Engineer: A loop phenylalanine, just past the end of a helix, marks this site on an LLM class flavin-dependent oxidoreductase from Mycobacteriales. The binder is a nanobody, numbered sequentially rather than by an antibody scheme.

The target is: MAKTSTGLRFPAKVGVWWNSEPWPIREAQAIAKDIEAMGFGSLFMPEGGGKDALIESAAFLAATDRLVVGTGIANIHFRIPLPAETGARTLAALYLGRFVLGLGVSHAPTWSRCSKVRTASR

The starting nanobody is: QVQLVESGGGLVQAGGSLTLSCVASGRTESILGMGWFRQAPGKEREFVAAITWVDGYTNYADSVKGRFTISRDDAKNTVYLQMNSLKPEETAVYYCAALMMIEQGGLSGPKFYWGQGTQVTVSS

Here is the predicted structure of the unmutated complex.
Amino acid sequence: MAKTSTGLRFPAKVGVWWNSEPWPIREAQAIAKDIEAMGFGSLFMPEGGGKDALIESAAFLAATDRLVVGTGIANIHFRIPLPAETGARTLAALYLGRFVLGLGVSHAPTWSRCSKVRTASR
Amino acid sequence: QVQLVESGGGLVQAGGSLTLSCVASGRTESILGMGWFRQAPGKEREFVAAITWVDGYTNYADSVKGRFTISRDDAKNTVYLQMNSLKPEETAVYYCAALMMIEQGGLSGPKFYWGQGTQVTVSS
């Protein structure tokens, strides 16, 4: 089976988590290409306020061919629900099977209650 | 500072075998994965095979699956490429590559390093 029950099409089971916020976006895109070239299936990044996680995800998806890109995690306090949902759905439509919206909060006491991975596809 | 040194290239008849090796030196605690690319005359550099460092997951270009095997010795920071049933079209310079997690100026991020390359020539 080429995709999960969420419609995601991971090209490999091993991925990279990387705090990409401090990098200039063009350099981060080149690094995403390198991650894909080595055979990793996914790249997840945090959202601490230094970049918009949805826009950066779009940049990573545009720079790569098969890499699954996701937020691990997008901060629920940075967007009201409608823009978060429509942004994620737009990315999922453009990059079918390649985008994951992970939502949560940054505080340690809340990790056990609310961190969830959400796909942008149906 | 990371250096990659390839060895094992050479001339081989079609259908023959070669083993390439690549040793990483310097700040090697940060290896995420290593692999091999190749570049034939007049062509772009293309992916051949890679292995992730912590879990040993391997990935191969479709053109070499079943004939090439990548492996590692993490104690020696060395990656190997066993190439069997070689074809003349696989004549190329083979480059070792490493993806490293590098800390520079307070930032930690992946960076790609290349070796100098080793020539593989497959005669018909």
């Amino acid at each position: 089976m080429a995709k999960t029950s969420t419609g995601l099409r991971f090209p490999a089971k091993v991925g990279v988590w990387w705090n990409s916020e401090p990098w200039p976006i063009r350099e981060a895109q080149a690094i995403a290409k390198d991650i894909e070239a080595m055979g990793f299936g996914s790249l997840f990044m945090p959202e601490g306020g230094g970049k918009d996680a949805l826009i950066e995800s779009a940049a990573f998806l545009a720079a790569t061919d098969r890499l699954v890109v996701g937020t691990g995690i997008a901060n629920i306090h940075f967007r009201i629900p409608l823009p978060a949902e429509t942004g994620a759905r737009t990315l999922a439509a453009l990059y079918l099977g390649r985008f994951v919206l992970g939502l949560g909060v940054s505080h340690a006491p809340t990790w056990s209650r609310c961190s969830k991975v959400r796909t942008a596809s149906r | 500072q990371v250096q990659l040194v390839e060895s094992g290239g050479g001339l081989v008849q079609a259908g023959g075998s070669l083993t390439l090796s690549c040793v990483a030196s310097g700040r090697t605690e940060s290896i995420l994965g290593m692999g091999w690319f190749r570049q034939a005359p007049g062509k772009e550099r293309e992916f051949v095979a890679a292995i992730t460092w912590v879990d040993g997951y391997t990935n191969y270009a479709d053109s070499v699956k079943g004939r090439f095997t990548i492996s590692r010795d993490d104690a020696k920071n060395t990656v190997y490429l066993q190439m069997n049933s070689l074809k003349p079209e696989e004549t190329a310079v083979y480059y070792c590559a490493a993806l490293m997690m590098i800390e520079q100026g307070g930032l930690s991020g992946p960076k790609f390093y290349w070796g100098q390359g080793t020539q593989v020539t497959v005669s018909s």

Analyst: The structures are modeled, so every effect on binding is a prediction too. That phenylalanine, target Phe40, initially meets binder Leu32, Thr52 and Leu99. The nanobody's framework rests against target Ala37, while CDR3 reaches target Trp18 and Trp23.

Engineer: What does Asp55Ala/Ser108Gly do, in CDR2 and CDR3?

Analyst: Predicted affinity holds about level, so the start remains the running best. Position 55 loses target Val14. Binder Gly108 keeps the backbone hydrogen bond to target Trp18 and adds one to Trp23, while binder Met101 gains target Val117. The gains and loss may cancel.

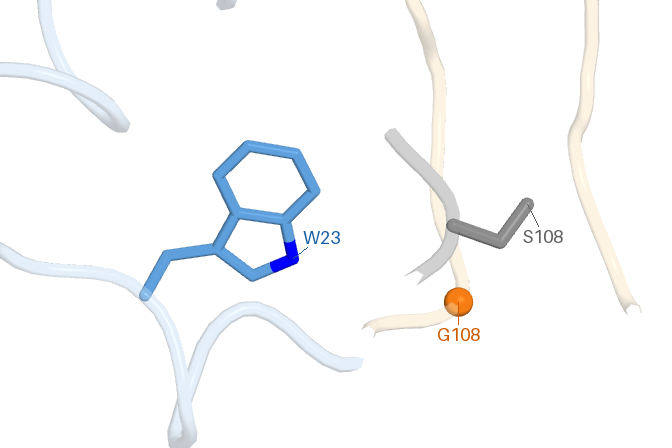
Ser108Gly beside target Trp23, with the old side chain gray, the new residue orange and the target blue. These views use one predicted model apiece and draw its polar contacts as dashes; only those that persist from model to model count as bonds in the text.

Engineer: And Thr52Ile/Leu107Ile, in the same loops?

Analyst: It comes out ahead in the prediction and becomes the running best. Binder Ile52 keeps target Phe40 and adds Val14, which binder Tyr57 releases. Position 107 still meets target Pro22 and Trp23. Losing threonine's hydroxyl plausibly suits a greasy patch, though this design cannot separate the edits.

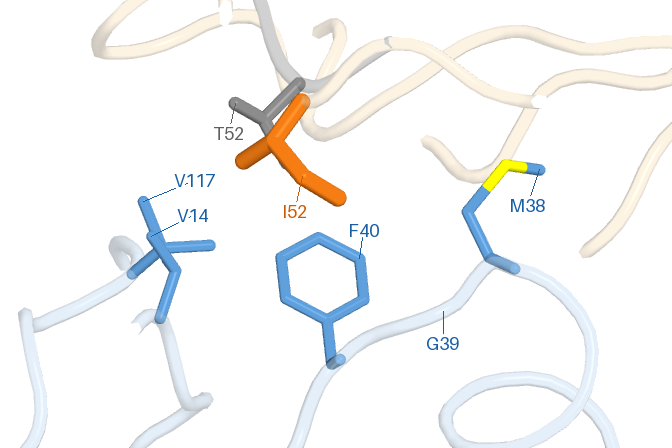
Thr52Ile near target Val14 and Phe40, with the old binder overlaid on the new pose.

Engineer: What about Gln104Ile/Pro110Leu, both in CDR3?

Analyst: Predicted affinity rises, and both edits carry forward. Position 104, previously without a steady partner, reaches target Trp23. Position 110 keeps target Trp18 and trades Ile31 for Val16. The nanobody also shifts: its Phe37 moves from target Ala37 to Asp34, its Arg45 forms a salt bridge with that aspartate, and its Leu99 leaves target Ile35 and Met38. Either new side chain, or the shift, could contribute.

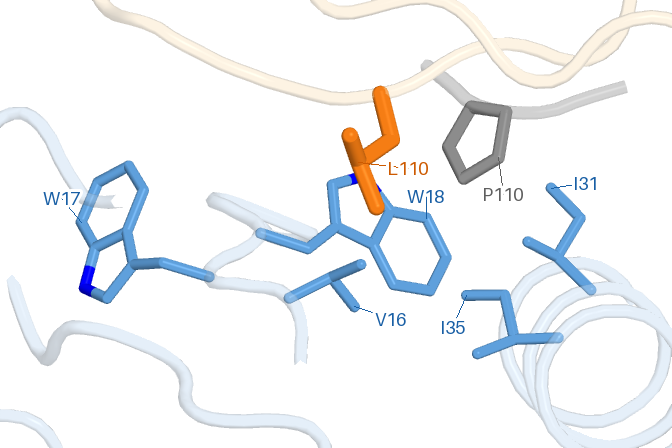
Pro110Leu among target Val16, Trp18 and Ile31.

Engineer: How does Gly33Val/Ile107Ser fare, in CDR1 and CDR3?

Analyst: Far behind in the prediction, with no reliable placement on the target. Binder Gly33 normally grazes target Met38 and Phe40, and binder Ile107 now lies against target Asn19. Valine may crowd the former spot, or serine may weaken packing at the latter.

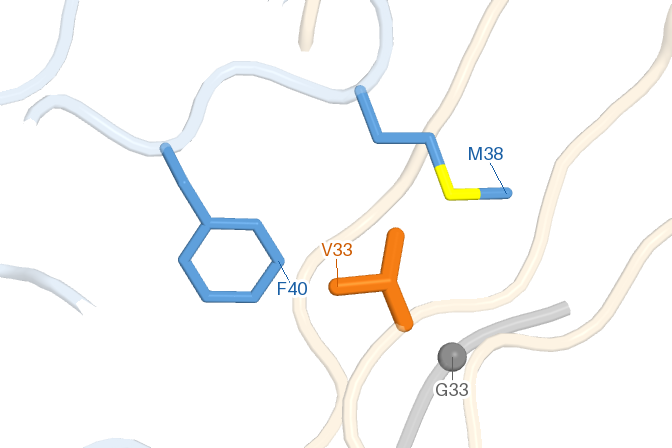
Gly33Val beside target Met38 and Phe40.

Engineer: What happens with the reversion Ile52Thr?

Analyst: Predicted affinity falls steeply, so isoleucine stays. It covers target Val14, Gly39 and Phe40, whereas threonine leaves the binding mode uncertain. Both are beta-branched, so this lone edit suggests that nonpolar bulk matters here in the running best.

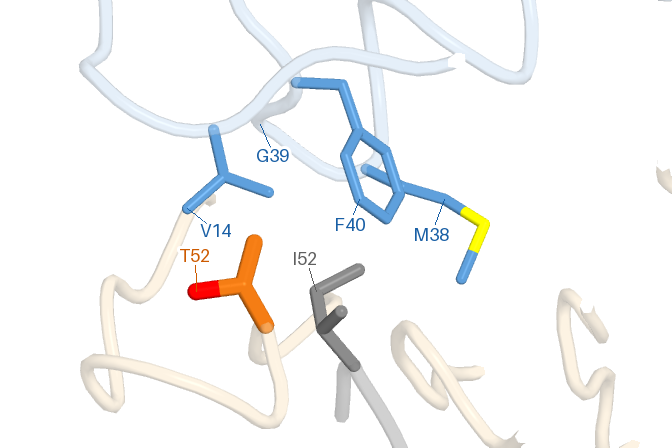
Ile52Thr facing target Val14, Gly39 and Phe40.

Engineer: And Leu32Asn/Leu110Ala, in CDR1 and CDR3?

Analyst: The pair is predicted to diminish binding greatly. Binder Asn32 rests on target Phe40, which the leucine only brushes. Binder Ala110 keeps target Trp18 and adds a backbone hydrogen bond to it, but loses Val16. Lost hydrophobic packing or an amide against an aromatic ring could be the cost.

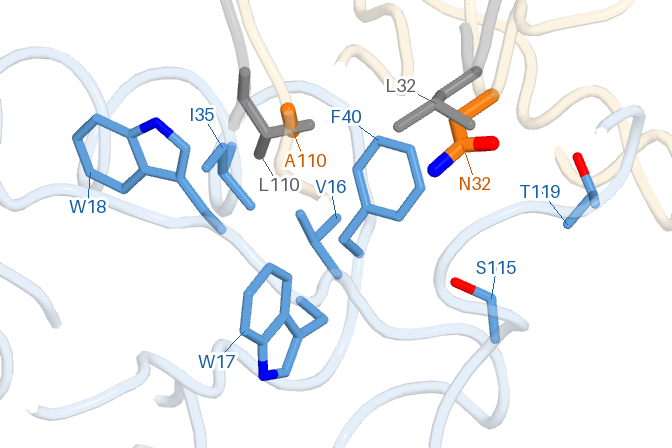
Leu32Asn/Leu110Ala with target Val16, Trp18 and Phe40.

Engineer: What of Val54Arg/Ser108Pro, in CDR2 and CDR3?

Analyst: Predicted affinity falls sharply, and no dependable complex emerges. In the running best, binder Val54 covers target Val14, and binder Ser108 skims target Trp17 and Asn19. Arginine brings charge to a nonpolar contact and proline restricts the backbone, so either might be responsible.

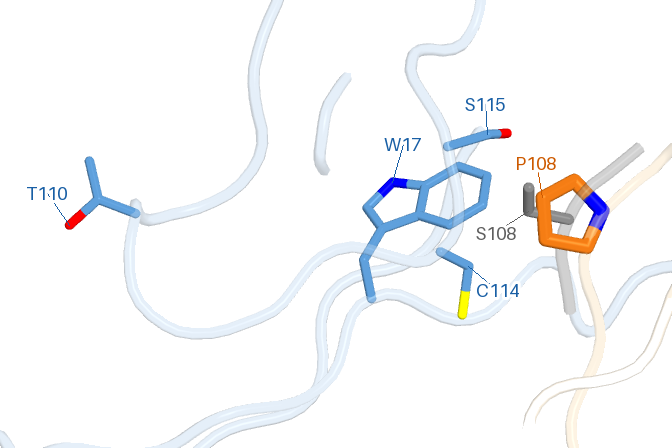
Ser108Pro near target Trp17 and Ser115.

Engineer: How about Leu110Phe alone?

Analyst: It comes out far behind in the prediction. The ring retains leucine's partners, target Val16 and Trp18, and adds Trp17, Ile35 and Leu43. Meanwhile binder Ile104 loses target Trp23, and binder Ile107 swaps target Asn19 for Trp17. The bulk may distort CDR3, so touching more need not mean fitting better.

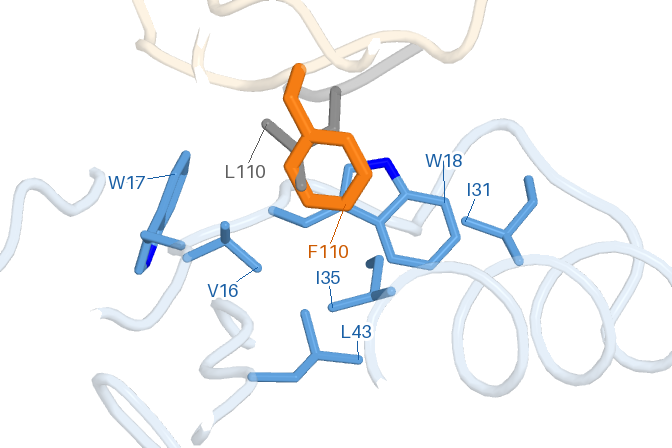
Leu110Phe among target Val16, Trp17, Trp18, Ile35 and Leu43.

Engineer: And Ala50Pro/Ile52Val, within CDR2?

Analyst: Predicted affinity falls a long way, leaving the docking uncertain. Binder Ala50 ordinarily meets target Met38, and proline could disturb the backbone there. Valine may also be too short to span target Val14, Gly39 and Phe40 as isoleucine does.

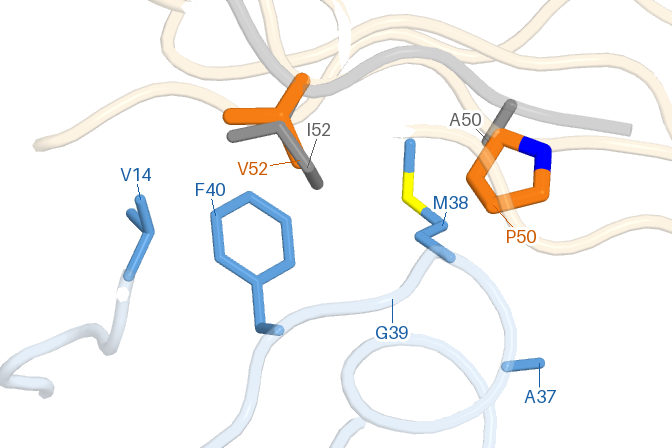
Ala50Pro/Ile52Val overlaid on the earlier pose, near target Val14, Met38 and Phe40.

Engineer: What about Gly35Met/Ile52Val, which brings in CDR1?

Analyst: This too is predicted to diminish binding greatly, without a trustworthy pose. Binder Gly35 lies just within reach of target Met38, so methionine may lack room. Both designs containing Val52 carry another edit, so valine's own effect remains unknown.

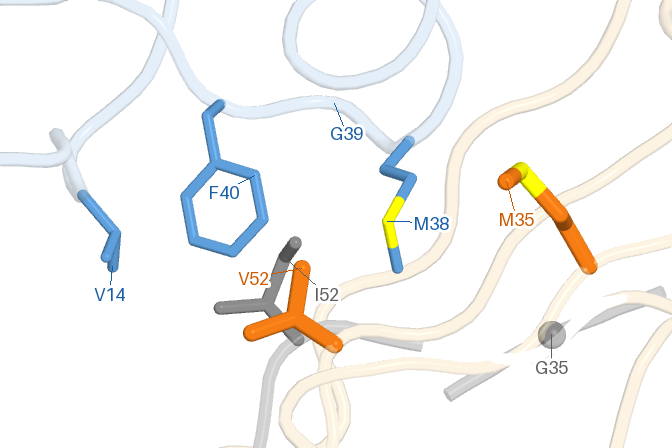
Gly35Met/Ile52Val beside target Val14, Met38 and Phe40.

Engineer: And Ile52Met/Asn59Val, in CDR2?

Analyst: It lands far behind in the prediction, its placement unresolved. Binder Asn59 touches target Gly39 and hydrogen-bonds to the backbone of Ala37, a bond valine's side chain cannot make. Flexible methionine may also fit the patch around target Phe40 less well than isoleucine.

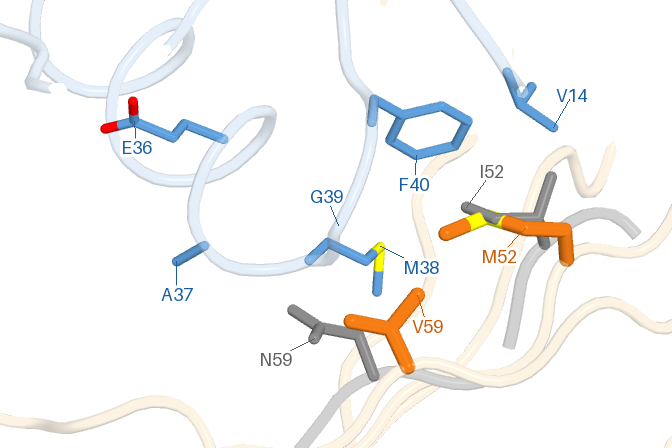
Ile52Met/Asn59Val with target Ala37, Gly39 and Phe40.

Engineer: What does Gly109Asn do in CDR3?

Analyst: It is predicted to boost binding and joins the running best. Glycine only brushes target Trp18 and Asn19, whereas asparagine settles against Asn19 and hydrogen-bonds to its backbone. That polar contact apparently outweighs binder Ile104 losing target Trp23 and binder Ile107 losing target Asn19.

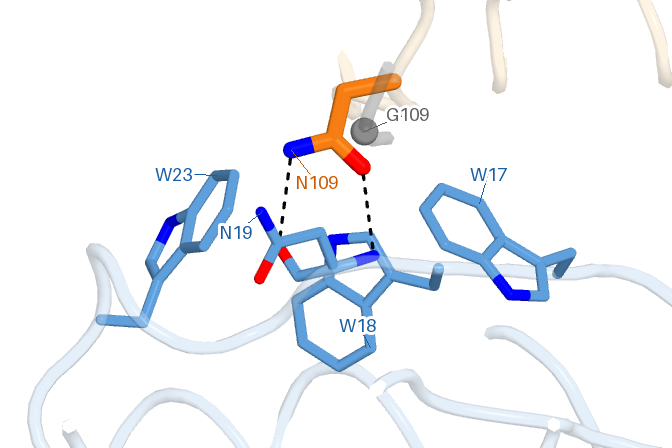
Gly109Asn beside target Trp18 and Asn19.

Engineer: How does Ile52Phe/Leu110Phe fare?

Analyst: Predicted affinity falls heavily, and the model finds no convincing arrangement. Rings replace the aliphatic side chains covering target Val14, Gly39 and Phe40, and target Val16 and Trp18. Crowding is plausible, but Leu110Phe is already costly alone, so the share due to Ile52Phe is unclear.

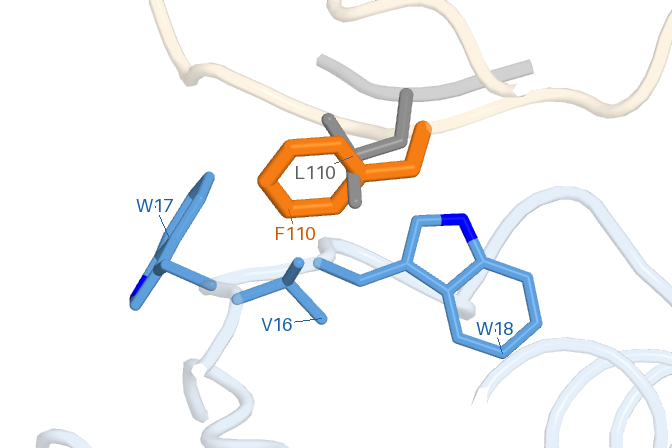
Leu110Phe overlaid on the earlier pose, against target Val16, Trp17 and Trp18.

Engineer: And Gly33Ala, in CDR1?

Analyst: It roughly ties in the prediction, so glycine stays. The methyl firms up a marginal contact with target Met38 and Phe40, but binder Leu32 loses that phenylalanine, perhaps an even trade.

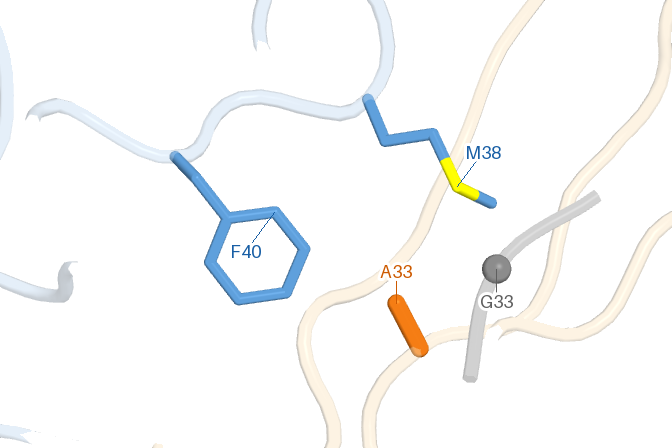
Gly33Ala next to target Met38 and Phe40.

Engineer: What about Met101Arg/Ser108Asp, in CDR3?

Analyst: Predicted affinity rises, making this the running best. Position 101 goes from no steady contact to grazing target Ser115 and Lys116. Position 108 exchanges a faint touch on target Trp17 for a backbone hydrogen bond to Ser115, and binder Leu110 gains one to target Trp18. Neither new charge forms a salt bridge with the target, so better loop seating may explain the pair's gain.

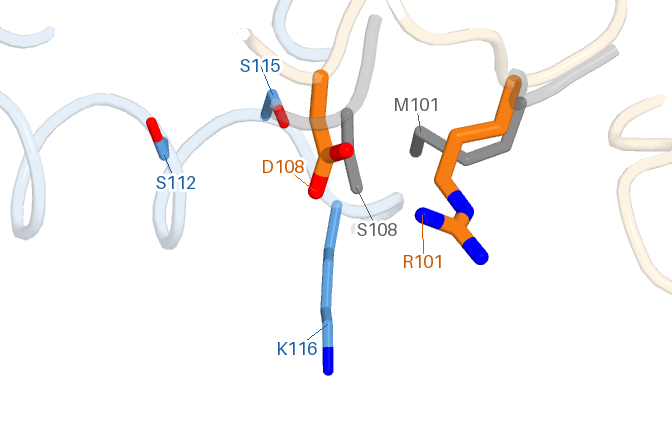
Met101Arg/Ser108Asp near target Ser115 and Lys116, with the old binder overlaid on the new pose.

Engineer: What does Gly33Ala do on this background?

Analyst: Predicted affinity is essentially unchanged, and the edit is left out. Alanine again sits closer against target Met38 and Phe40, now with nothing lost elsewhere. The contacts don't explain the lack of gain.

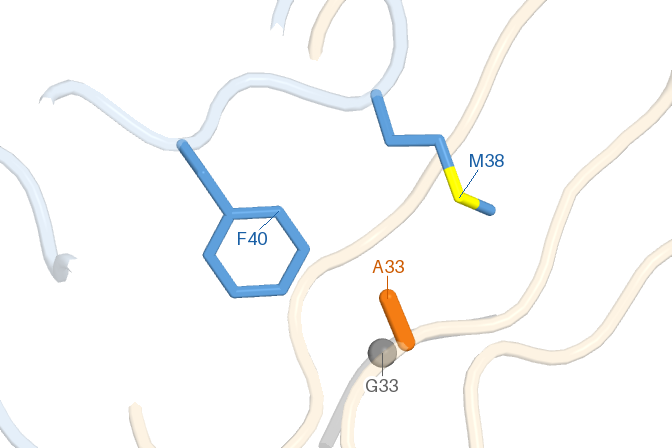
Gly33Ala facing target Met38 and Phe40.

Engineer: And Gly33Ala/Trp53Thr, adding a CDR2 edit?

Analyst: About even in the prediction, so neither is kept. Alanine behaves as before, and position 53 has no lasting target contact with either side chain, which may explain its tolerance. Binder Tyr57 gains target Gly39, while binder Phe37 and Ile52 lose target Met38 and Val14, respectively.

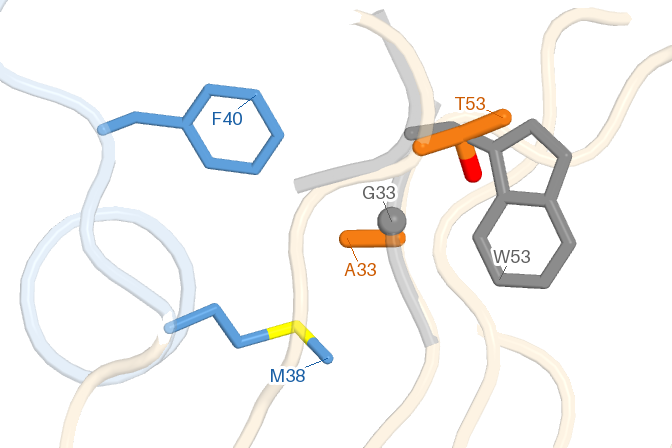
Gly33Ala/Trp53Thr with target Met38 and Phe40.

Engineer: How about Leu99Phe/Arg101Gly, in CDR3?

Analyst: It is predicted to diminish binding severely. Position 99 extends from target Phe40 to Ile35 and Met38 as well, but position 101 loses its light touch on target Ser115 and Lys116. The backbone bond between binder Leu110 and target Trp18 also disappears. Either ring bulk or glycine's flexibility could unsettle the loop.

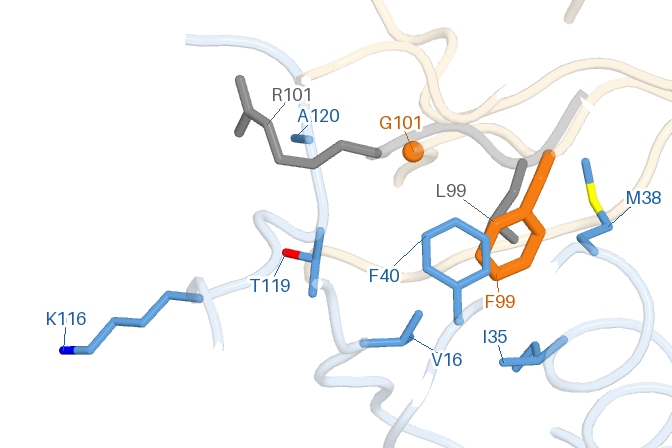
Leu99Phe/Arg101Gly near target Ile35, Met38, Phe40 and Lys116.

Engineer: Which design is best overall?

Analyst: The one carrying Thr52Ile/Met101Arg/Gln104Ile/Leu107Ile/Ser108Asp/Gly109Asn/Pro110Leu. It comes out far ahead of the start in the prediction, with a confidently modeled interface.

Its sequence is: QVQLVESGGGLVQAGGSLTLSCVASGRTESILGMGWFRQAPGKEREFVAAIIWVDGYTNYADSVKGRFTISRDDAKNTVYLQMNSLKPEETAVYYCAALMRIEIGGIDNLKFYWGQGTQVTVSS

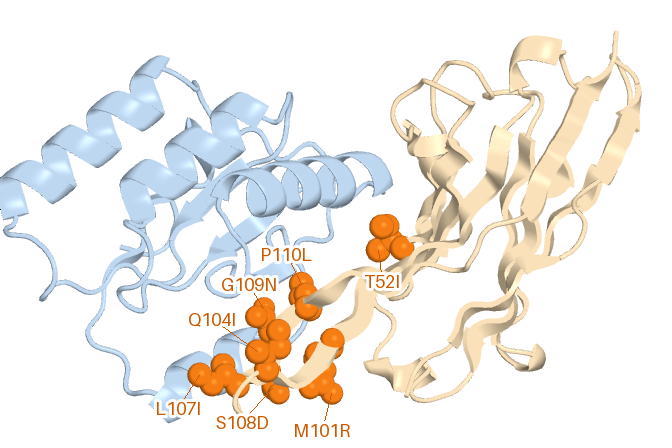
The final complex, with the target pale blue, the binder pale orange and side chains that differ from the start as orange spheres.

Engineer: So what does this target want from a binder?

Analyst: The predictions favor medium-sized aliphatic side chains on two hydrophobic patches: binder Ile52 over target Val14, Gly39 and Phe40, and binder Leu110 against target Val16 and Trp18. Binder Phe37, Phe47 and Phe112 cover the helix bearing target Met38, and binder Arg45 pairs with target Asp34, though no edit tests those four.

They also favor hydrogen bonds involving backbone, most clearly from binder Asn109 to target Asn19. Those from binder Asn59 to target Ala37 and binder Asp108 to target Ser115 have support only from paired edits.

On the binder, they disfavor threonine at 52 and phenylalanine at 110 and, less certainly, alanine at 110, proline at 50 or 108, and added bulk at 35, at 99 or beyond alanine at 33. Overall, they favor side chains sized to their patch over ones that simply touch more of the target.